# Mutating a nanobody against a DUF465 protein

Our target was a DUF465 domain-containing protein from Gammaproteobacteria.

Target sequence: MNDTKDNKALQDERKKIIARLLEIQKKFMELERKKGVTEKDIHHNPKGIVKEYKEEHEKLANRLVDIAHQLKGSIRT

Starting nanobody: QVQLVESGGALVQPGGSLRLSCAASGFTIELSNVRWYRQAPGKEREWVAGMLMLIDLPSYEDSVKGRFTISRDDARNTVYLQMNSLKPEDTAVYYCNVRDRGHYWGQGTQVTVSS

The predicted pose of the binder on its target:
Amino acid sequence: MNDTKDNKALQDERKKIIARLLEIQKKFMELERKKGVTEKDIHHNPKGIVKEYKEEHEKLANRLVDIAHQLKGSIRT
Amino acid sequence: QVQLVESGGALVQPGGSLRLSCAASGFTIELSNVRWYRQAPGKEREWVAGMLMLIDLPSYEDSVKGRFTISRDDARNTVYLQMNSLKPEDTAVYYCNVRDRGHYWGQGTQVTVSS
């Protein structure tokens, strides 16, 4: 009907982003258990690999929001 | 046009509870990332809690874990911070920070925990 290739591509990207965000969250929990990394370390002053995961998480979380706005007129929410 | 209004800050005794509200207008908070920050006098603003609203994924700073809870009312376009077992070190101005297409801050609401 009004389905487009752009909407399908955005839906696919959304699915990949959600999966990666959940994976990163599991990595944070694992780091907390193994190395004593805390939620404060993740959010206030992240370093090294924790900083890299935090930056990716923020980028993906923001992209997820942008995708949702782009899809708003194409899908029921 | 976008507005965030925090409310619910008050003076309470240690061990008390408060519920802060962050009411949004001009955009749909359900499609956003929401964060609570606080700033005590003479200190830097610090992150307290956050919620990725699209996937209902909360996170909390260690010192508030188990005491503070983020919740939402999408019909009222509002996010809440339930604060239980309040301590004097929770005294601060609490700010709502939201990322939708842009980044927005509220004006803050004062929480004072004192006997």
């Amino acid at each position: 009907m009004n389905d487009t290739k752009d909407n399908k591509a955005l839906q696919d990207e959304r699915k990949k982003i959600i999966a990666r965000l959940l994976e990163i969250q599991k990595k944070f929990m694992e780091l907390e258990r193994k190395k004593g990394v805390t939620e404060k370390d993740i959010h206030h002053n992240p370093k090294g690999i924790v900083k890299e995961y935090k930056e990716e998480h923020e980028k993906l979380a923001n992209r997820l929001v942008d995708i949702a706005h782009q899809l708003k007129g194409s899908i029921r929410t | 046009q976008v507005q965030l209004v925090e409310s619910g800050g008050a003076l309470v005794q240690p061990g008390g509870s408060l519920r802060l509200s962050c009411a949004a207008s001009g955009f749909t908070i359900e499609l956003s990332n929401v964060r609570w920050y606080r700033q005590a006098p003479g200190k830097e603003r610090e992150w307290v809690a956050g919620m990725l609203m699209l996937i209902d994924l909360p996170s909390y700073e260690d010192s508030v874990k188990g005491r503070f809870t983020i919740s939402r009312d999408d019909a009222r376009n509002t996010v809440y911070l339930q604060m239980n077992s309040l301590k004097p070190e929770d005294t601060a101005v609490y700010y709502c920070n939201v990322r939708d297409r842009g980044h927005y801050w509220g004006q803050g609401t004062q929480v004072t925990v004192s006997s």

Every structure and every shift in binding here came from computation, not experiment.

## Leu31Val+Asn33Ser+Leu52Phe+Ile55Thr

In the nanobody's CDR1, Leu31 rested on target His69, and Asn33 hydrogen-bonded to the backbone of target Ala61. In CDR2, Leu52 and Ile55 touched target Ala61 and Ile18. Replacing all four was strongly disfavored by the calculation. No reliable pose emerged to explain why, and the starting nanobody remained the parent sequence.

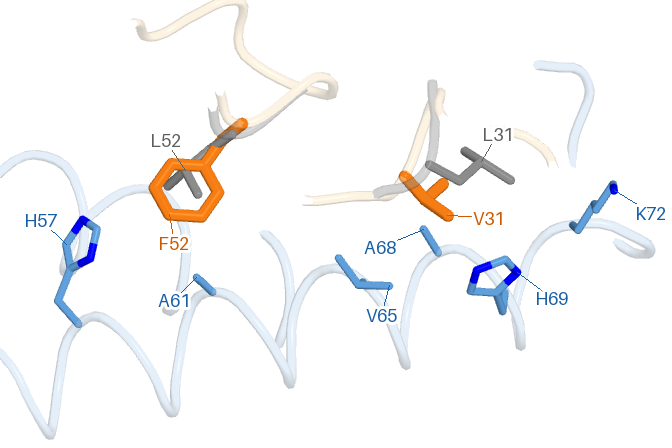
Leu52Phe+Leu31Val laid onto the earlier pose near target Ala61 and His69, with old side chains gray, new ones orange and target residues blue. Each close-up shows one of several predicted models, with close polar atoms joined by dashes; the text counts only contacts that most of the models share.

## Leu52Ile+Leu54Glu

Both leucines sat in CDR2, Leu52 against target Ala61 and Leu54 against target Leu64, Val65 and Ala68. The variant was predicted to stabilize the complex and became the parent sequence.

Glu54 formed a salt bridge with target Arg14, and Ile52 reached target Leu21 as well as Ala61. The pose shifted, bringing binder Leu31 onto target Ala68 and binder Asn33 to target Asn62 and Val65. Charge pairing and better packing may both have contributed.

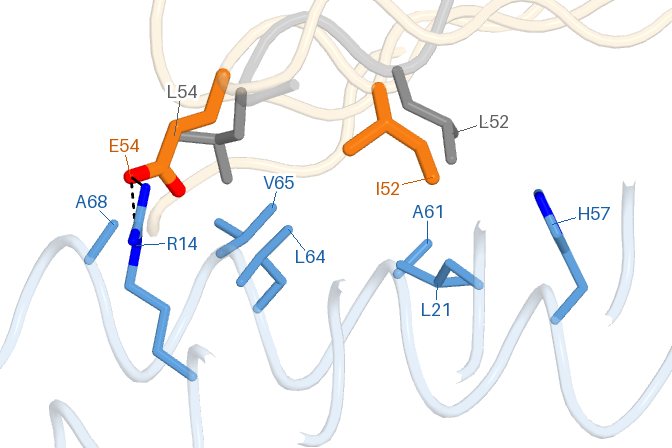
Leu54Glu+Leu52Ile with target Arg14, Leu21 and Ala61.

## Ser32Tyr+Glu54Tyr

Here tyrosines replaced CDR1's Ser32, which grazed target Val65, and Glu54, the partner of target Arg14. The calculation strongly disfavored the pair. The pose was uncertain, but losing the charge or crowding a small site could account for the result.

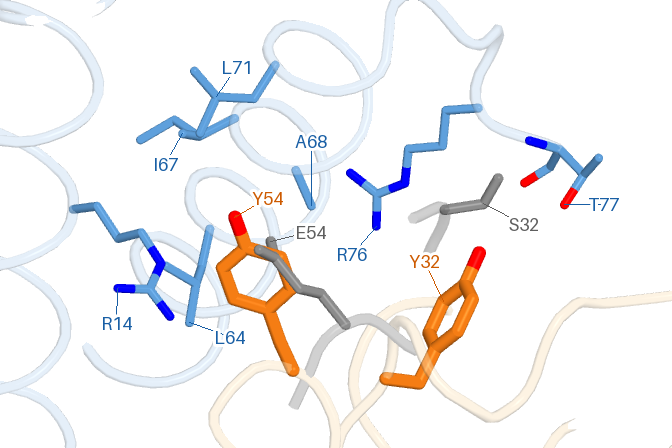
Glu54Tyr+Ser32Tyr with target Arg14, Leu64 and Ala68.

## Asn33Gln+Asp100Leu

Binder Asn33 hydrogen-bonded to target Ala61 and Asn62, as CDR3's Asp100 did to target His69. These mutations were predicted to destabilize the complex greatly, leaving no dependable pose. A leucine side chain cannot hydrogen-bond, which may have been part of the cost.

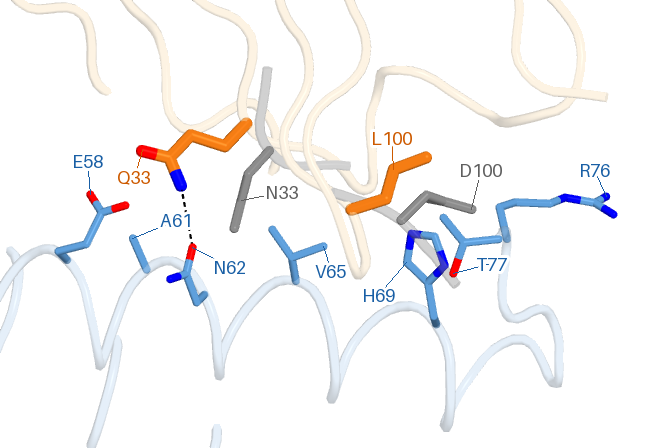
Asn33Gln+Asp100Leu with target Ala61, Asn62 and His69.

## Leu31Pro+Ile52Thr+Ile55Leu+Asp100Asn

This variant altered all three loops. The old leucine and isoleucines covered target Ile18, Leu21, Ala61, Leu64 and Ala68, while Asp100 held target His69. It was heavily disfavored by the calculation and could not be placed reliably. Perhaps proline distorted CDR1, or threonine was too polar for its patch.

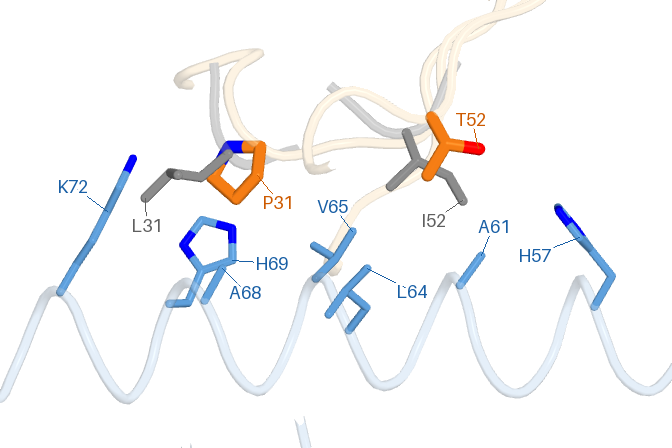
Leu31Pro+Ile52Thr with target Ala61, Leu64 and Ala68.

## Leu31Val+Asn33Trp

Back in CDR1, Leu31 touched target Ala68, and Asn33 met target Ala61, Asn62 and Val65. The calculation favored this variant, and both mutations were carried forward.

Val31 kept the alanine contact, while Trp33 lay across target Glu58, Ala61 and Asn62. Its broad ring plausibly made up for the asparagine's hydrogen bonds and for contacts lost elsewhere with target Asn62 and Leu64, although neither mutation was tested alone.

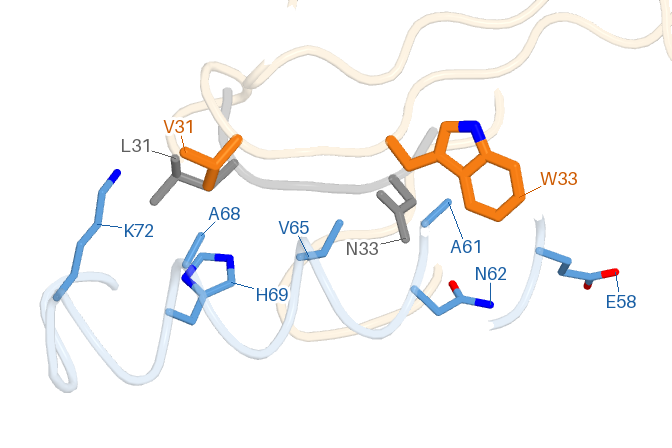
Asn33Trp+Leu31Val with target Glu58, Ala61, Asn62 and Ala68.

## Ser32Tyr+Ser59Gln

These binder serines only brushed the target, at Val65 and Gln25 respectively. Enlarging both was predicted to destabilize the complex severely, and no clear pose remained. Ser32Tyr had now appeared in two disfavored variants, suggesting limited room there without proving it.

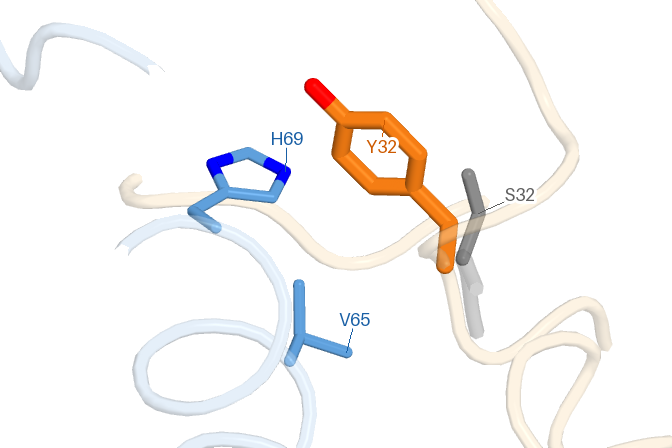
Ser32Tyr with target Val65 and His69.

## Gly26Ile+Phe27Gly+Val31Pro+Trp33Leu

Within CDR1, Gly26 and Phe27 had no lasting target contact, whereas Val31 and Trp33 lay along the target's helix from Glu58 to Ala68. The calculation strongly disfavored this rewrite. Without a trustworthy pose, we could only suspect an altered loop shape or the missing ring.

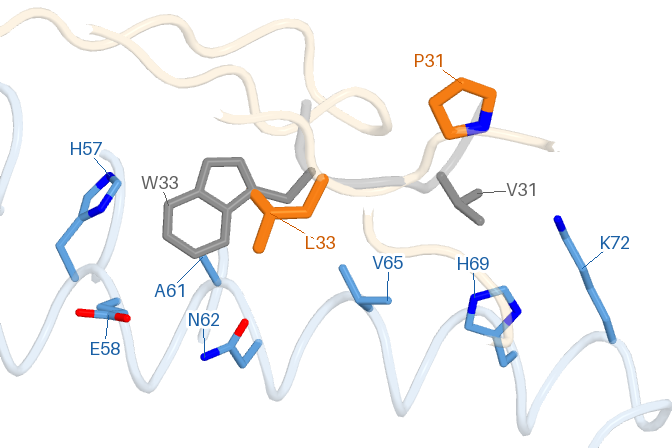
Trp33Leu+Val31Pro with target Glu58, Ala61 and Asn62.

## Ser32Leu+Ile52Val

Binder Ser32 skimmed target Val65, and binder Ile52 leaned on target Leu21 and Ala61. A large destabilization was predicted, with no settled pose. Extra bulk at the first position or shorter reach at the second might have been responsible.

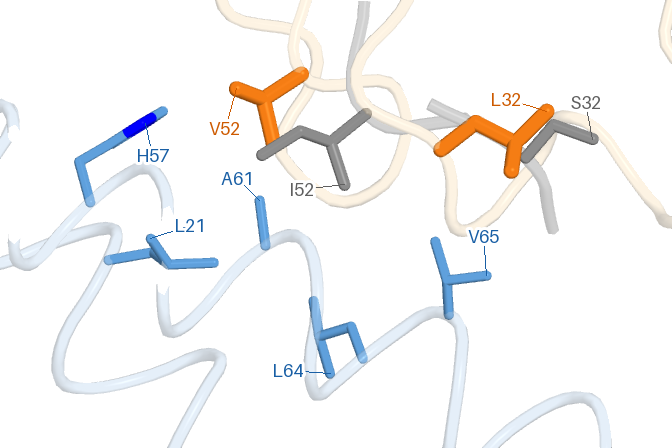
Ile52Val+Ser32Leu with target Leu21, Ala61 and Val65.

## Thr28Ser+Glu30Lys+Pro58Ile+His103Asn

CDR1's Thr28 and Glu30 had no regular partner on the target. CDR2's Pro58 hydrogen-bonded through its backbone to target Gln25, and CDR3's His103 grazed target Asn62. This variant was favored by the calculation and became the parent sequence.

Ile58 kept the backbone bond, the other three made no persistent contact, and binder Leu57 moved from target Leu22 to Leu21. Those small differences did not clearly explain the gain.

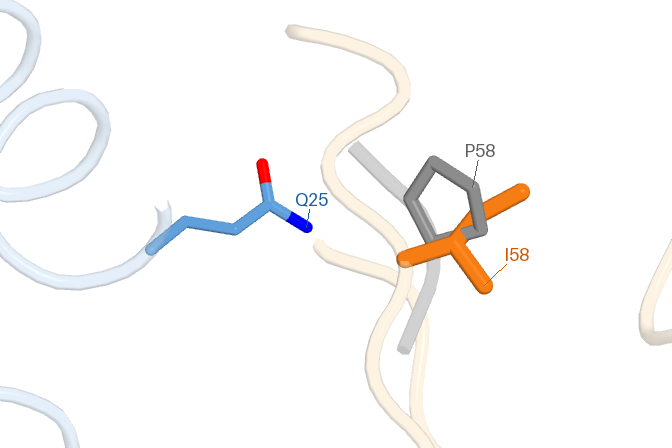
Pro58Ile with target Gln25.

## Val31Asn+Ile52Val+Ile58Phe+Asp100Trp

Binder Val31 and Ile52 supplied nonpolar packing, while Ile58 and Asp100 hydrogen-bonded to target Gln25 and His69. The calculation sharply disfavored replacing them and gave no convincing pose. A polar amide beside target Ala68 and a bulky ring beside target His69 were both possible causes.

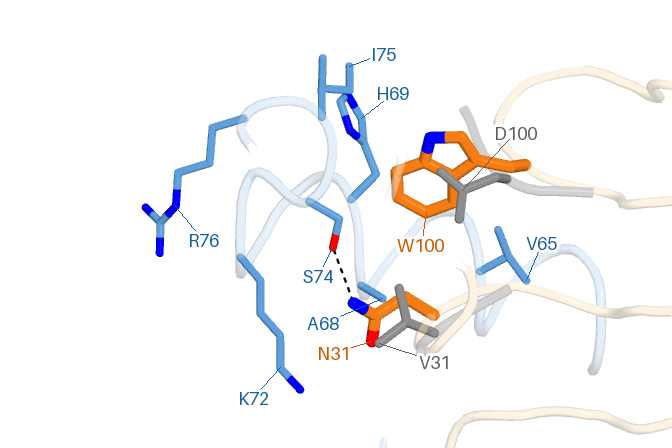
Val31Asn+Asp100Trp with target Ala68 and His69.

## Val31Leu+Ile52Leu

The original leucines returned in place of Val31, on target Ala68, and Ile52, on target Leu21 and Ala61. Predicted stability was essentially unchanged, so the parent sequence stayed.

Leu31 added target His69 and Lys72, and Leu52 traded target Leu21 for Leu64. Framework Lys65 lost its salt bridge to target Glu32. Gains and losses apparently balanced.

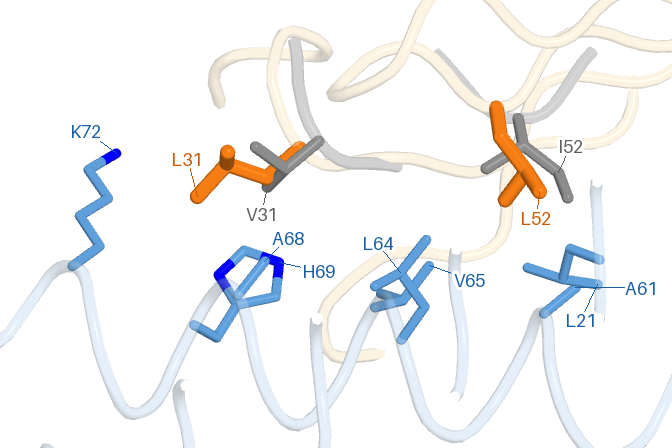
Val31Leu+Ile52Leu with target Leu21, Leu64, Ala68 and His69.

## Leu57Gln+Arg99Tyr+Asp100Tyr+Arg101Phe

Binder Leu57 touched target Leu21 and Gln25. In CDR3, Arg99 paired with target Asp66, while Asp100 and Arg101 met target His69. The variant was predicted to be strongly destabilizing, and its placement was unresolved. Three aromatic rings probably substituted poorly for that charged stretch, though the glutamine may also have mattered.

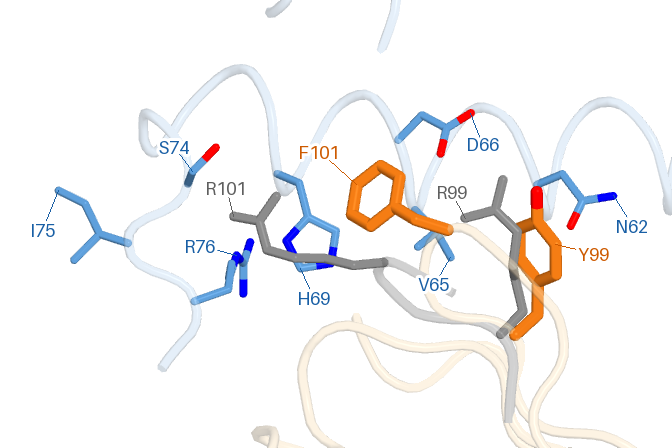
Arg101Phe+Arg99Tyr laid onto the earlier pose near target Asp66 and His69.

## Ile52Leu+Arg101Tyr

Binder Ile52 contacted target Leu21 and Ala61, and binder Arg101 lay against target His69. This pair was heavily disfavored by the calculation, with no credible pose. Because Leu52 had been tolerated alongside Leu31, suspicion fell more on the tyrosine.

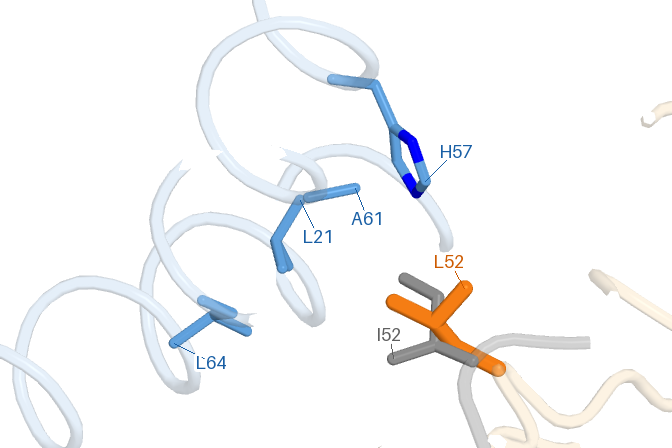
Ile52Leu with target Leu21, Ala61 and Leu64.

## Val31Ile+Leu57Arg

Binder Val31 sat on target Ala68, and CDR2's Leu57 on target Leu21 and Gln25. The mutations were predicted to destabilize the complex greatly.

Yet Ile31 added target His69, and Arg57 hydrogen-bonded to target His57 and the Leu21 backbone. The likely cost lay nearby: binder Ile52 lost target Leu21, and binder Ile58 lost its bond to target Gln25. A long, charged side chain may have unsettled CDR2.

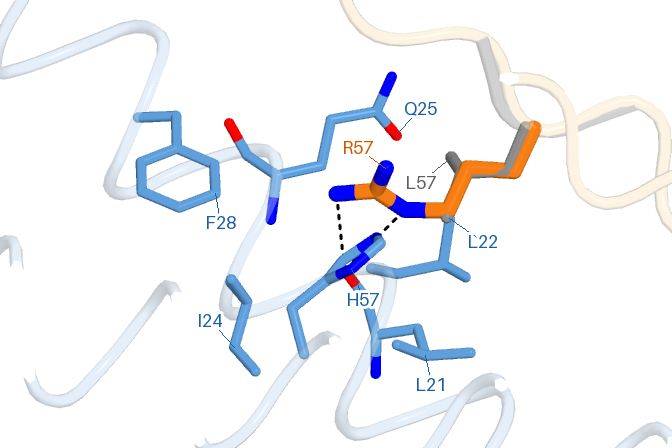
Leu57Arg with target Leu21, Gln25 and His57.

## Ser28Asp+Trp33Tyr+Glu54Tyr+Asp100Ser

In the binder, Ser28 had no steady partner, Trp33 covered target Glu58, Ala61 and Asn62, Glu54 paired with target Arg14, and Asp100 held target His69. The calculation disfavored this variant, though less severely than the previous one.

Asp28 gained a salt bridge to target Lys72, while Tyr33, Tyr54 and Ser100 hydrogen-bonded to target Glu58, Arg14 and His69 respectively. The new contacts apparently did not repay the lost charge pair at binder position 54 and the packing lost at 33 and 100.

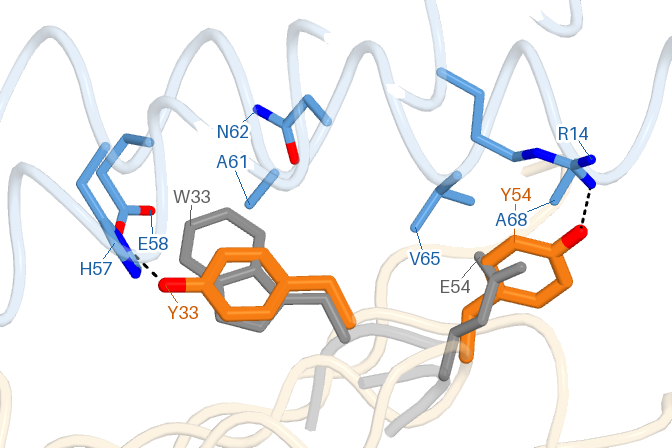
Trp33Tyr+Glu54Tyr with target Arg14, Glu58 and Ala61.

## Trp33Asn+Arg35Tyr+Ile52Val+Ile58Met

Binder Trp33 and Ile52 shared target Ala61, Ile58 bonded to target Gln25, and CDR1's Arg35 had no consistent contact. A large destabilization was predicted.

Asn33 touched only target Ala61, Val52 hardly reached the surface, and Tyr35 found no partner, although Met58 kept the backbone bond. Binder Arg99 also lost target Asp66. Thinner packing and that broken salt bridge were the likely reasons.

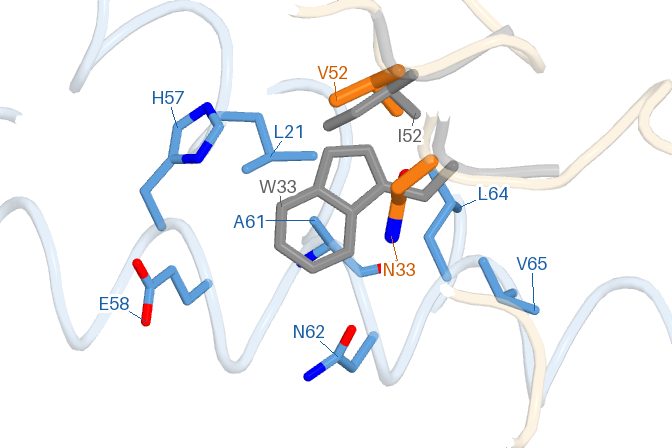
Trp33Asn+Ile52Val with target Leu21, Glu58 and Ala61.

## Asp100His+Arg101Asn

Both original CDR3 residues pressed against target His69, with Asp100 also hydrogen-bonding to it. The calculation strongly disfavored their replacement. The pose was indeterminate, so a need for their charges or shapes remained an inference.

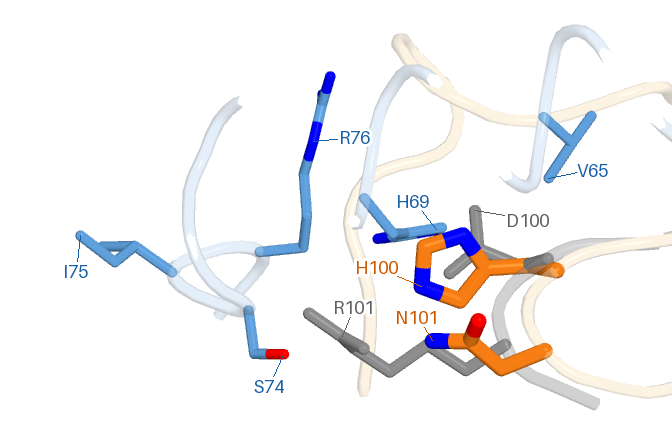
Arg101Asn+Asp100His laid onto the earlier pose near target His69.

## Arg99Lys+Asp100Val

Binder Arg99 formed the salt bridge to target Asp66, next to Asp100's bond with target His69. This variant was predicted to destabilize the complex severely and yielded no reliable pose. Lysine preserved the charge, making valine the likelier culprit, but the two were not separated.

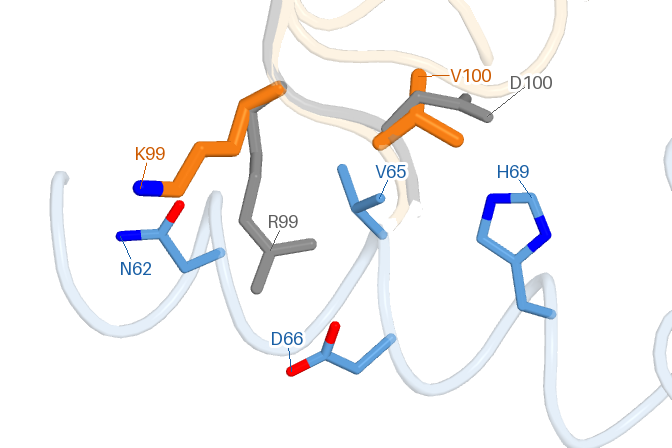
Arg99Lys+Asp100Val laid onto the earlier pose near target Asp66 and His69.

## What this target wanted from a binder

The best design carried Thr28Ser+Glu30Lys+Leu31Val+Asn33Trp+Leu52Ile+Leu54Glu+Pro58Ile+His103Asn. The calculation strongly favored it over the start and modelled its interface with confidence.

Final nanobody: QVQLVESGGALVQPGGSLRLSCAASGFSIKVSWVRWYRQAPGKEREWVAGMIMEIDLISYEDSVKGRFTISRDDARNTVYLQMNSLKPEDTAVYYCNVRDRGNYWGQGTQVTVSS

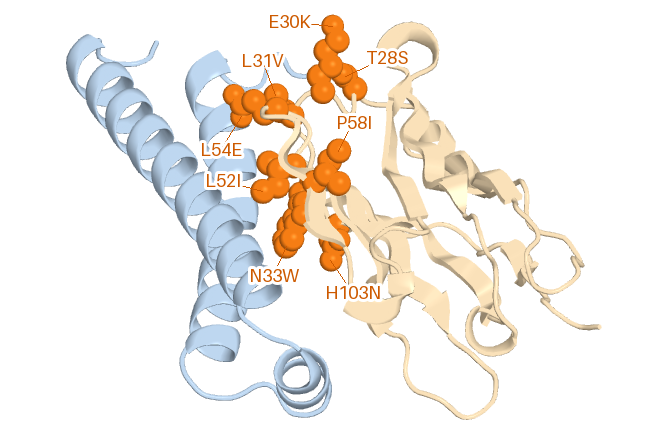
The final complex, with the target pale blue, the binder pale orange and side chains that differed from the start as orange spheres.

The predictions favored nonpolar packing against the target's helices. That meant valine or leucine at binder position 31 on target Ala68, a broad tryptophan at 33 over target Ala61, and isoleucine or leucine at 52. Binder Ile55 and Leu57 covered target Ile18 and Leu21.

Around that packing, they favored matched polar partners: binder Glu54 with target Arg14, Arg99 with target Asp66, and Asp100 and Arg101 with target His69. The binder's backbone at 58 held target Gln25, and framework Lys65 paired with target Glu32.

They disfavored variants that enlarged binder Ser32, put proline at 31, shortened 52, made 57 polar or charged, or altered 99 through 101. Since mutations always came in groups, these were patterns rather than isolated effects. Even variants that gained hydrogen bonds were disfavored when established contacts gave way.